The binder studied here, a minibinder with two helices, covers a helical surface on a hemerythrin family protein from Geotalea. That surface runs from a cluster of acidic side chains, past tyrosines and small polar residues, to a patch of leucine and valine bordered by charged groups. All structures and binding effects described here are computed, and none has been measured.

Target sequence: MQLVKWDNTLTLGVEPFDDHHKHLVCLLNETYDLFIAGEKPSSLEEVIDELIDYATYHFSSEELWMVKLNYPKQEEHKKQHEEFSSRVVNFQRDLIQKGSTSTLEVLSFLQRWLVEHIKHSDGEYSRFIHNG

Starting binder, the first running best: MKRKLERLERLMKALELMRALLREYSSSSGGSSSDRSIIPYAMSMIAILVTRITRLKRKIAKAQ

Co-folded model of the target and the binder:
């Protein structure tokens, strides 16, 4: 079972960002699959570490484009990226400590956040790119 | 190992792009408020990328 099911509503028509978004979804789904399978916390932590790195790479690419296009909401978008990164880093720390009882709750939050971010915030700048 | 090297390559590329951005705007920009916002964003992202790159390089070294 996938935590996030990829479909056309997540496709913005902006490469390479559509590929980046697909990869982020894959990493989050992989973390969920490992959790459901009962894998040890160190296995989940490693995939989460990769997710943080990929999110950092993706966000830097997206923010650079917003800067070069003078996207009016670039600061708002940056803050959303910082919120995501902070939550994932905190989740990773909790996994290391083995005391987190909120793993499924955090994964559900990240899933909802990622989907809403792609559809609404990134969708908004995709329309800016195509119209501007 | 291959997966980690690909991660490292992506992070290093992002770092170089941010450094290039910082060089471009620090030496030639006029000083519009949008341009001034660019420098703090680039500096913040560079710090984050360096942290992630340093961490990943240590993991790669331990795996060898």
């Amino acid at each position: 079972m996938q935590l996030v099911k990829w479909d056309n509503t997540l496709t913005l028509g902006v490469e390479p960002f559509d590929d980046h978004h697909k990869h982020l979804v894959c990493l989050l789904n992989e973390t969920y699959d490992l959790f459901i399978a009962g894998e040890k916390p160190s296995s989940l932590e490693e995939v989460i570490d990769e997710l943080i790195d990929y999110a950092t790479y993706h966000f830097s690419s997206e923010e650079l484009w917003m800067v070069k296009l003078n996207y009016p909401k670039q600061e708002e978008h940056k803050k959303q990226h910082e919120e995501f990164s902070s939550r994932v880093v905190n989740f990773q720390r909790d996994l290391i400590q083995k005391g987190s009882t909120s793993t499924l709750e955090v994964l559900s939050f990240l899933q909802r956040w990622l989907v809403e971010h792609i559809k609404h915030s990134d969708g908004e700048y995709s329309r800016f790119i195509h119209n501007g | 190992m291959k997966r980690k090297l690909e991660r490292l390559e992506r992070l290093m590329k992002a770092l170089e792009l941010m450094r290039a951005l910082l060089r471009e705007y620090s030496s030639s920009s006029g000083g519009s408020s949008s341009d001034r916002s660019i420098i703090p964003y680039a500096m913040s992202m560079i710090a984050i990328l360096v942290t992630r790159i340093t961490r990943l390089k240590r993991k790669i070294a331990k795996a060898q």

Problem: Consider the binder swaps A14T+R52H+R55E. A14 grazes target Y57 and S60. R52 forms salt bridges with target D49 and D53, hydrogen-bonds to the D49 backbone and rests against I52, while R55 pairs with target E45 and D49. Does the design raise, lower, or preserve predicted binding?

Solution: It lowers it sharply, so the starting binder stays. T14 meets target Y57 and H52 hydrogen-bonds to target D53, but E55 finds no lasting partner. Losing two positive charges beside an acidic cluster is the likely cost.

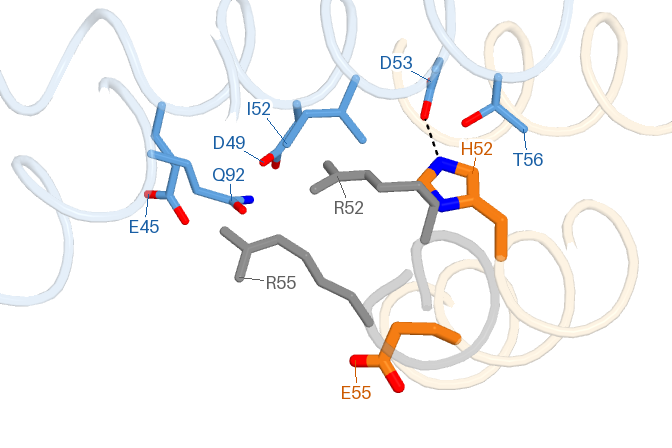
R52H+R55E near target E45, D49 and D53, with old side chains gray, new ones orange and target residues blue. Here and below, any dashes link polar atoms that lie close in one sampled model; some don't hold up in repeat predictions, and the text doesn't count them.

Problem: Binder M45 lies against target S60. Would the M45R variant bind weaker than the running best, or stronger?

Solution: Stronger, by prediction, and it becomes the running best. R45 stays against target S60, adding a hydrogen bond to it and a salt bridge to target E63. Arginine probably suits this polar spot because it offers a long stem, as methionine does, with a charged tip.

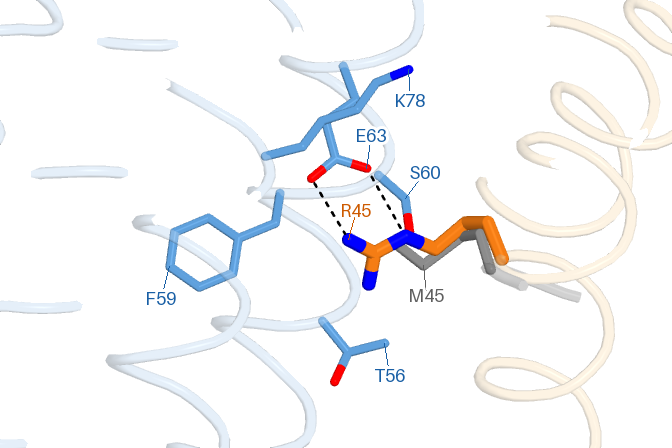
M45R beside target S60 and E63.

Problem: Binder R10 rests on target Y54 and Y57, while R23 has no regular partner on the target. If the binder carried R10N+R23A, would its binding get stronger?

Solution: Yes, it is predicted to, and both swaps carry forward. N10 touches only target Y57, and A23 stays out of the interface. The contacts do not explain the gain, and neither swap can be credited alone.

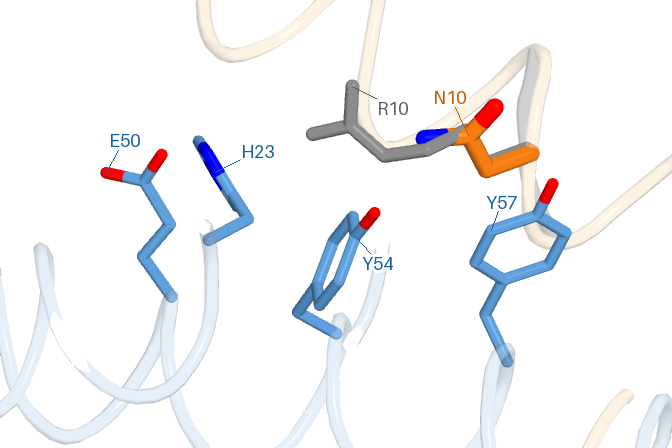
R10N beside target Y54 and Y57.

Problem: Binder M18 contacts target S60 and L64, Y41 hydrogen-bonds to target E63 and leans on K78, and R45 links target S60 and E63. Does binding survive M18N+Y41Q+R45W intact?

Solution: Yes, predicted binding is about the same, and the running best stays. N18 and Q41 only skim the target, but W45 spreads over target T56, F59, S60 and E63, hydrogen-bonding to the last. Its broad ring may offset what the other swaps give up.

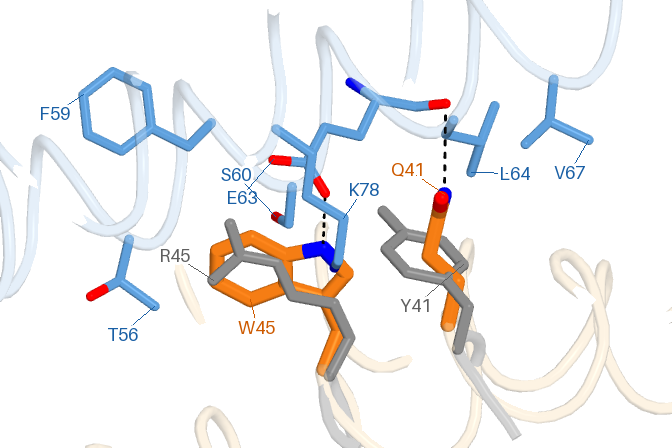
Y41Q+R45W among target T56, F59, S60, E63 and K78.

Problem: Consider L11Y, where the binder's leucine sits against target D53 and T56. Does it raise, lower, or preserve binding?

Solution: It greatly lowers predicted binding and is dropped. Y11 hydrogen-bonds to the side chain and backbone of target D53 and also reaches Y57, while binder L49 loses target T56. The larger ring may keep the helices from seating properly, despite its added contacts.

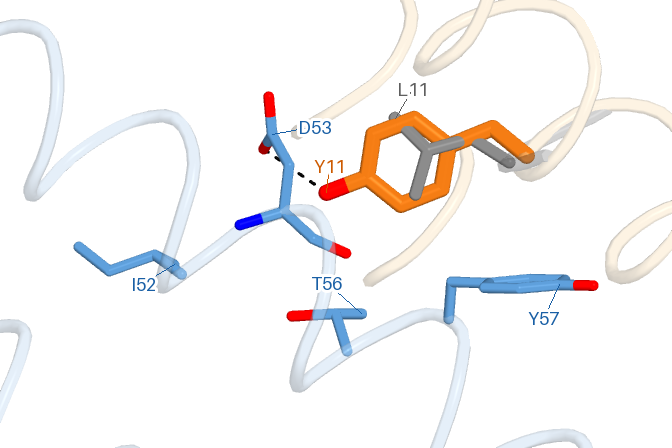
L11Y beside target D53, T56 and Y57.

Problem: Binder N10 touches target Y57, L21 touches target L64 and V67, and R52 bridges target D49 and D53. Would N10T+L21I+R52P bind weaker than the running best, or stronger?

Solution: Far weaker, by prediction, so it is set aside. The binder cannot be placed reliably, leaving its contacts unknown. Proline is the main suspect, since it removes the arginine's charge and tends to break helices.

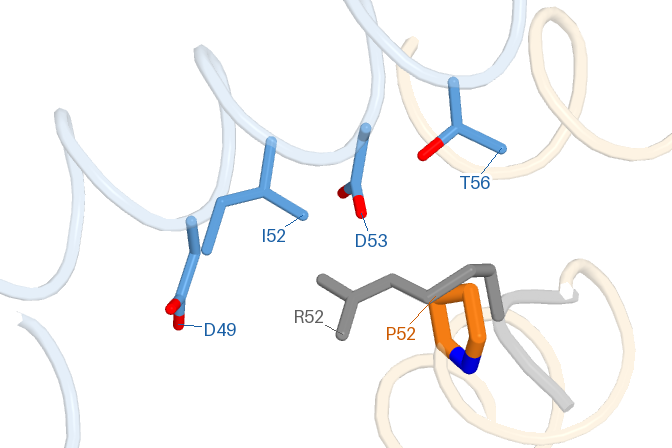
R52P with target D49, I52 and D53.

Problem: Binder Y41 lies against target E63 and K78, with a hydrogen bond to E63. If the binder carried Y41R, would its binding get stronger?

Solution: No, computed binding stays about the same, and Y41 is retained. R41 still touches target K78, but now hydrogen-bonds to target Q74 and forms a salt bridge with E75. One set of polar partners apparently substitutes for another.

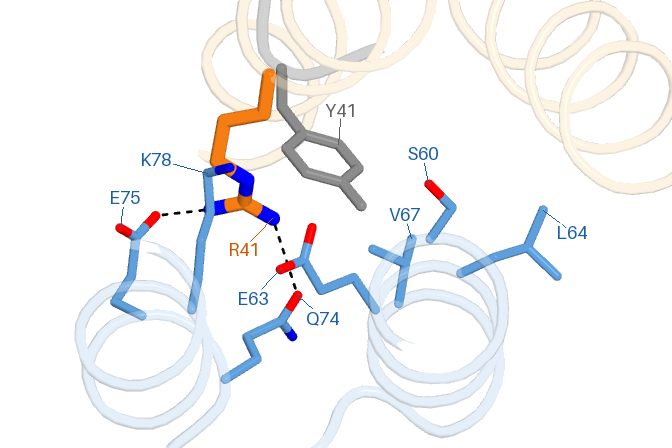
Y41R among target E63, Q74, E75 and K78.

Problem: Binder M18 nestles against target S60 and L64. Does binding survive M18N alone intact?

Solution: No, it is predicted to weaken, so methionine stays. N18 hydrogen-bonds to target S60, but both it and binder L17 lose target L64. A short polar group seems a poor trade for hydrophobic cover. This also suggests that Y41Q, R45W or both compensate for M18N in the earlier design.

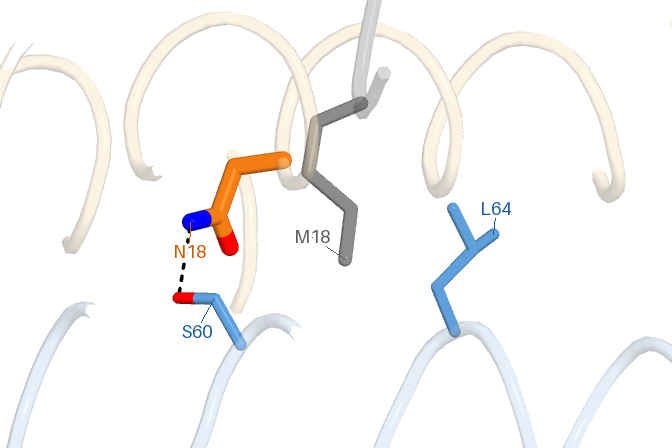
M18N beside target S60 and L64.

Problem: Consider K4N+N10M+I38L. Binder K4 pairs with target E46, N10 touches target Y57, and I38 rests on target V67. Does the design raise, lower, or preserve binding?

Solution: It lowers modelled binding and is not kept. M10 reaches target Y54 as well as Y57, but N4 and L38 only brush the target. Binder R45 also loses its hydrogen bond to target S60, and R55 its salt bridge to target E45. These scattered losses probably outweigh the added contact.

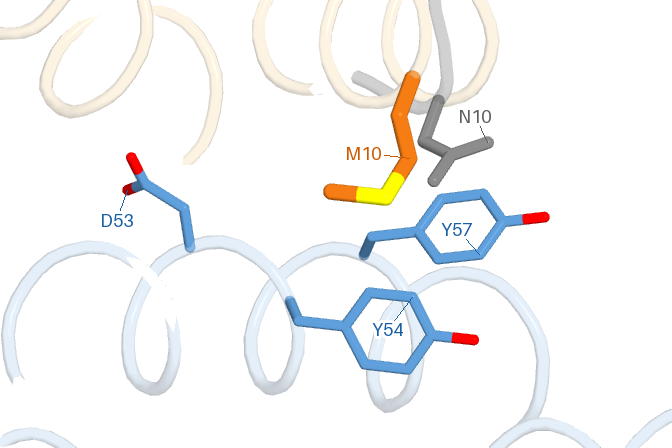
N10M near target D53, Y54 and Y57.

Problem: Binder R3 pairs with target E30 and E50, L49 sits on target T56, and R52 pairs with target D49 and D53. Would R3M+L49P+R52F bind weaker than the running best, or stronger?

Solution: Much weaker, the prediction says, and the running best stands. No dependable bound arrangement emerges. Removing two arginines that face acids could be responsible, as could putting proline into the second helix.

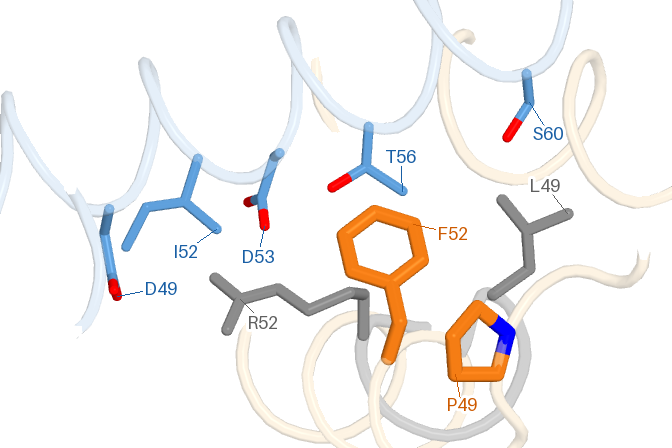
L49P+R52F with target D49, D53 and T56.

Problem: Binder M18 touches target S60 and L64, Y41 touches target E63 and K78, and R52 bridges target D49 and D53. If the binder carried M18L+Y41L+R52W, would its binding get stronger?

Solution: No, it is expected to weaken greatly, and the swaps are discarded. L18 keeps only target S60, while L41 lies on target E63 and L64. W52 contacts target I52 and hydrogen-bonds to D53, but a neutral ring cannot form salt bridges, which plausibly accounts for part of the loss.

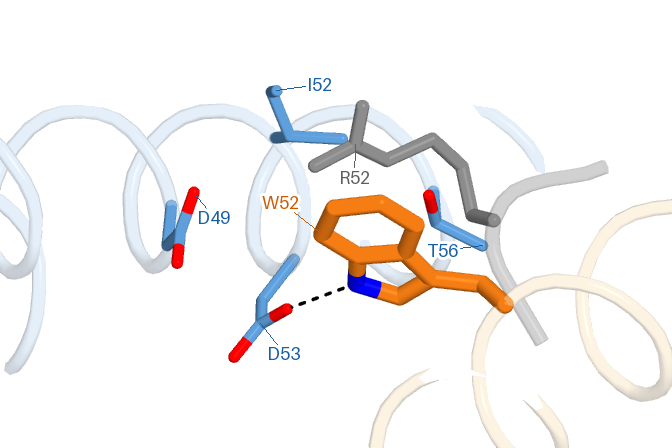
R52W beside target D49, I52 and D53.

Problem: Binder N10 meets target Y57, L11 meets target D53 and T56, and R45 engages target S60 and E63. Does binding survive N10Q+L11K+R45Q intact?

Solution: No, predicted binding falls steeply, so nothing carries forward. The binder shifts: Q10 meets target H23, K11 pairs with target E50 and D53, and Q45 keeps target S60 but loses E63. Binder R7 trades target D49 and D53 for E30. The new lysine may pull the helix out of position.

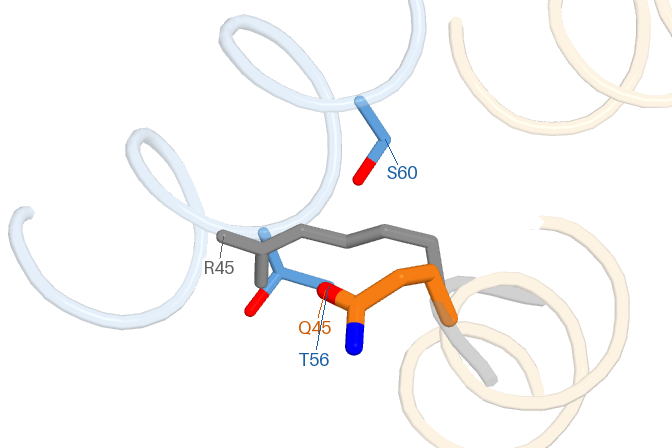
R45Q near target T56 and S60, with the old binder superimposed on the new placement.

Problem: Consider Y25H, at a binder tyrosine that just grazes target V67. Does it raise, lower, or preserve binding?

Solution: It roughly preserves predicted binding, and the running best is unchanged. H25 makes no persistent contact with the target, suggesting that this edge position contributes little.

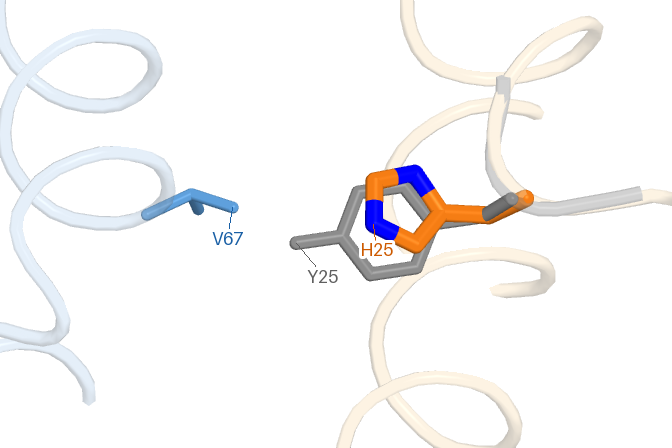
Y25H near target V67.

Problem: Binder N10 lies on target Y57, while R52 and R55 between them pair with target E45, D49 and D53. Would N10D+R52Q+R55E bind weaker than the running best, or stronger?

Solution: Far weaker, as computed, and the design is dropped. Its placement is too uncertain to assign contacts. With two positive charges removed and two negative ones added, it is probably a poor electrostatic match for the acidic surface.

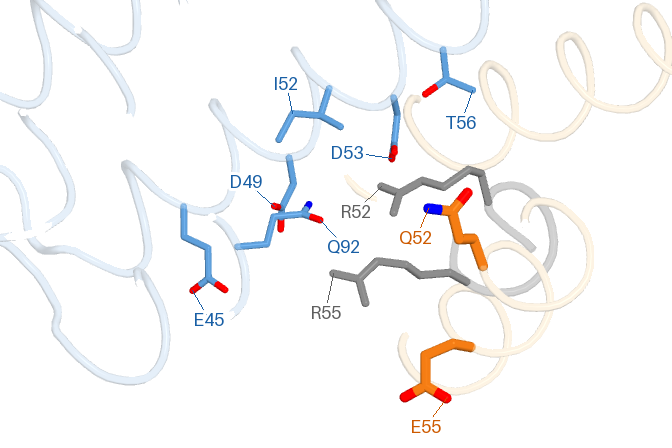
R52Q+R55E with target E45, D49 and D53.

Problem: Binder K13 skims target Y57, L56 skims target D53, and K59 forms salt bridges with target E46 and D49. If the binder carried K13E+L56V+K59L, would its binding get stronger?

Solution: Yes, predicted binding strengthens, making this the running best. All three new side chains make only glancing contact, and binder K4 and R7 lose their salt bridges to target E46. The contacts leave the gain unexplained, though they suggest that pairing with E46 is dispensable.

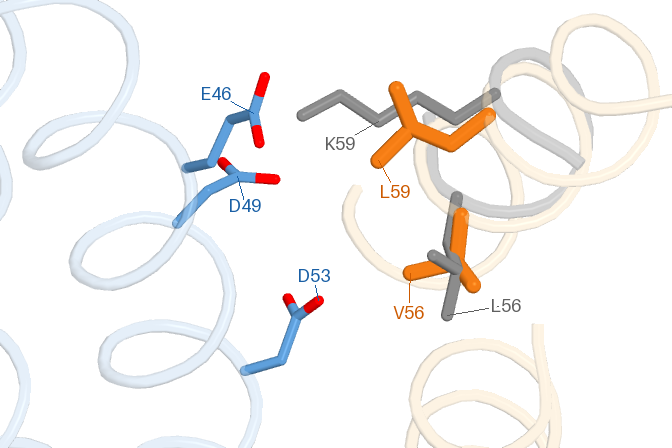
L56V+K59L near target E46, D49 and D53.

Problem: Binder Y41 engages target E63 and K78, and R55 bridges target E45 and D49. Does binding survive Y41E+R55I intact?

Solution: No, it is predicted to weaken severely, so both old residues stay. E41 pairs with target K78 but sits near the like charge of target E63, and I55 has no stable contact. Repulsion and lost salt bridges may both contribute.

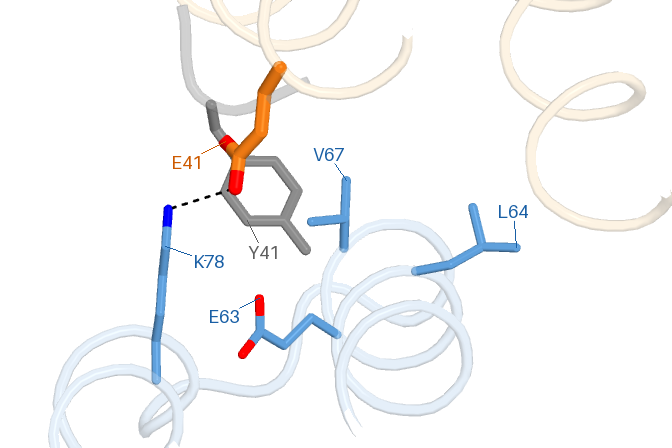
Y41E beside target E63 and K78.

Problem: Binder L21 rests on target L64. Would L21F bind weaker than the running best, or stronger?

Solution: Probably neither; the predictions are roughly equal, and leucine stays. F21 covers target L64, V67 and K68, but binder L17, M18 and E24 lose contacts with target L64, S60 and K68, respectively. The larger ring seems to gain about as much as its neighbours give up.

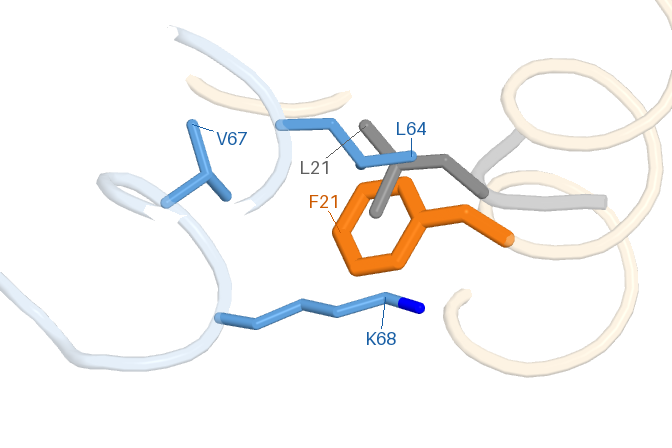
L21F beside target L64, V67 and K68.

The best design overall carries R10N+K13E+R23A+M45R+L56V+K59L and is predicted to bind far better than the starting binder, with a confidently modelled interface.

Final sequence: MKRKLERLENLMEALELMRALLAEYSSSSGGSSSDRSIIPYAMSRIAILVTRITRVKRLIAKAQ

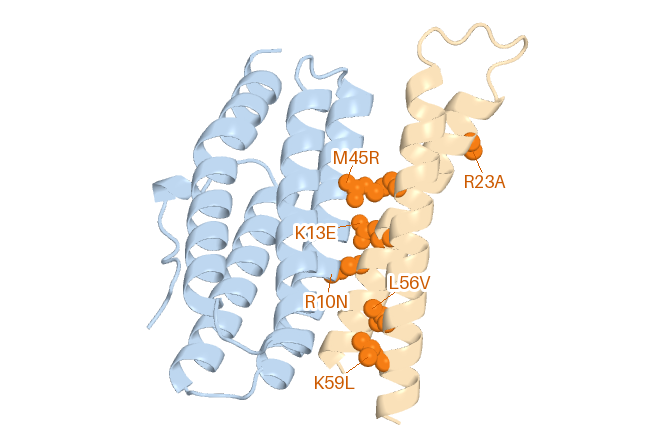
The final complex, with the target pale blue, the binder pale orange and side chains that differ from the start as orange spheres.

Against this target, the predictions favor arginines facing the acidic cluster: binder R3 at target E30 and E50, R7 and R52 at target D49 and D53, and R55 at target E45 and D49. Every design replacing R52 or R55 fares far worse, although each includes other swaps. Not every positive charge is needed, since the best design sheds several, including binder K59.

Near target S60 and E63, the predictions favor a large side chain able to donate hydrogen bonds at binder position 45, where arginine gives the only gain traceable to a single swap. Binder position 41 accepts tyrosine or arginine. Hydrophobic residues of moderate size fill out the interface: binder L11 and L49 on target T56, L17, M18 and L21 around target L64, and I38 on target V67.

The predictions argue against tyrosine at binder position 11 and asparagine at 18. Less directly, they also disfavor prolines within the second helix and acidic residues at binder positions 41 and 55, which face acids on the target.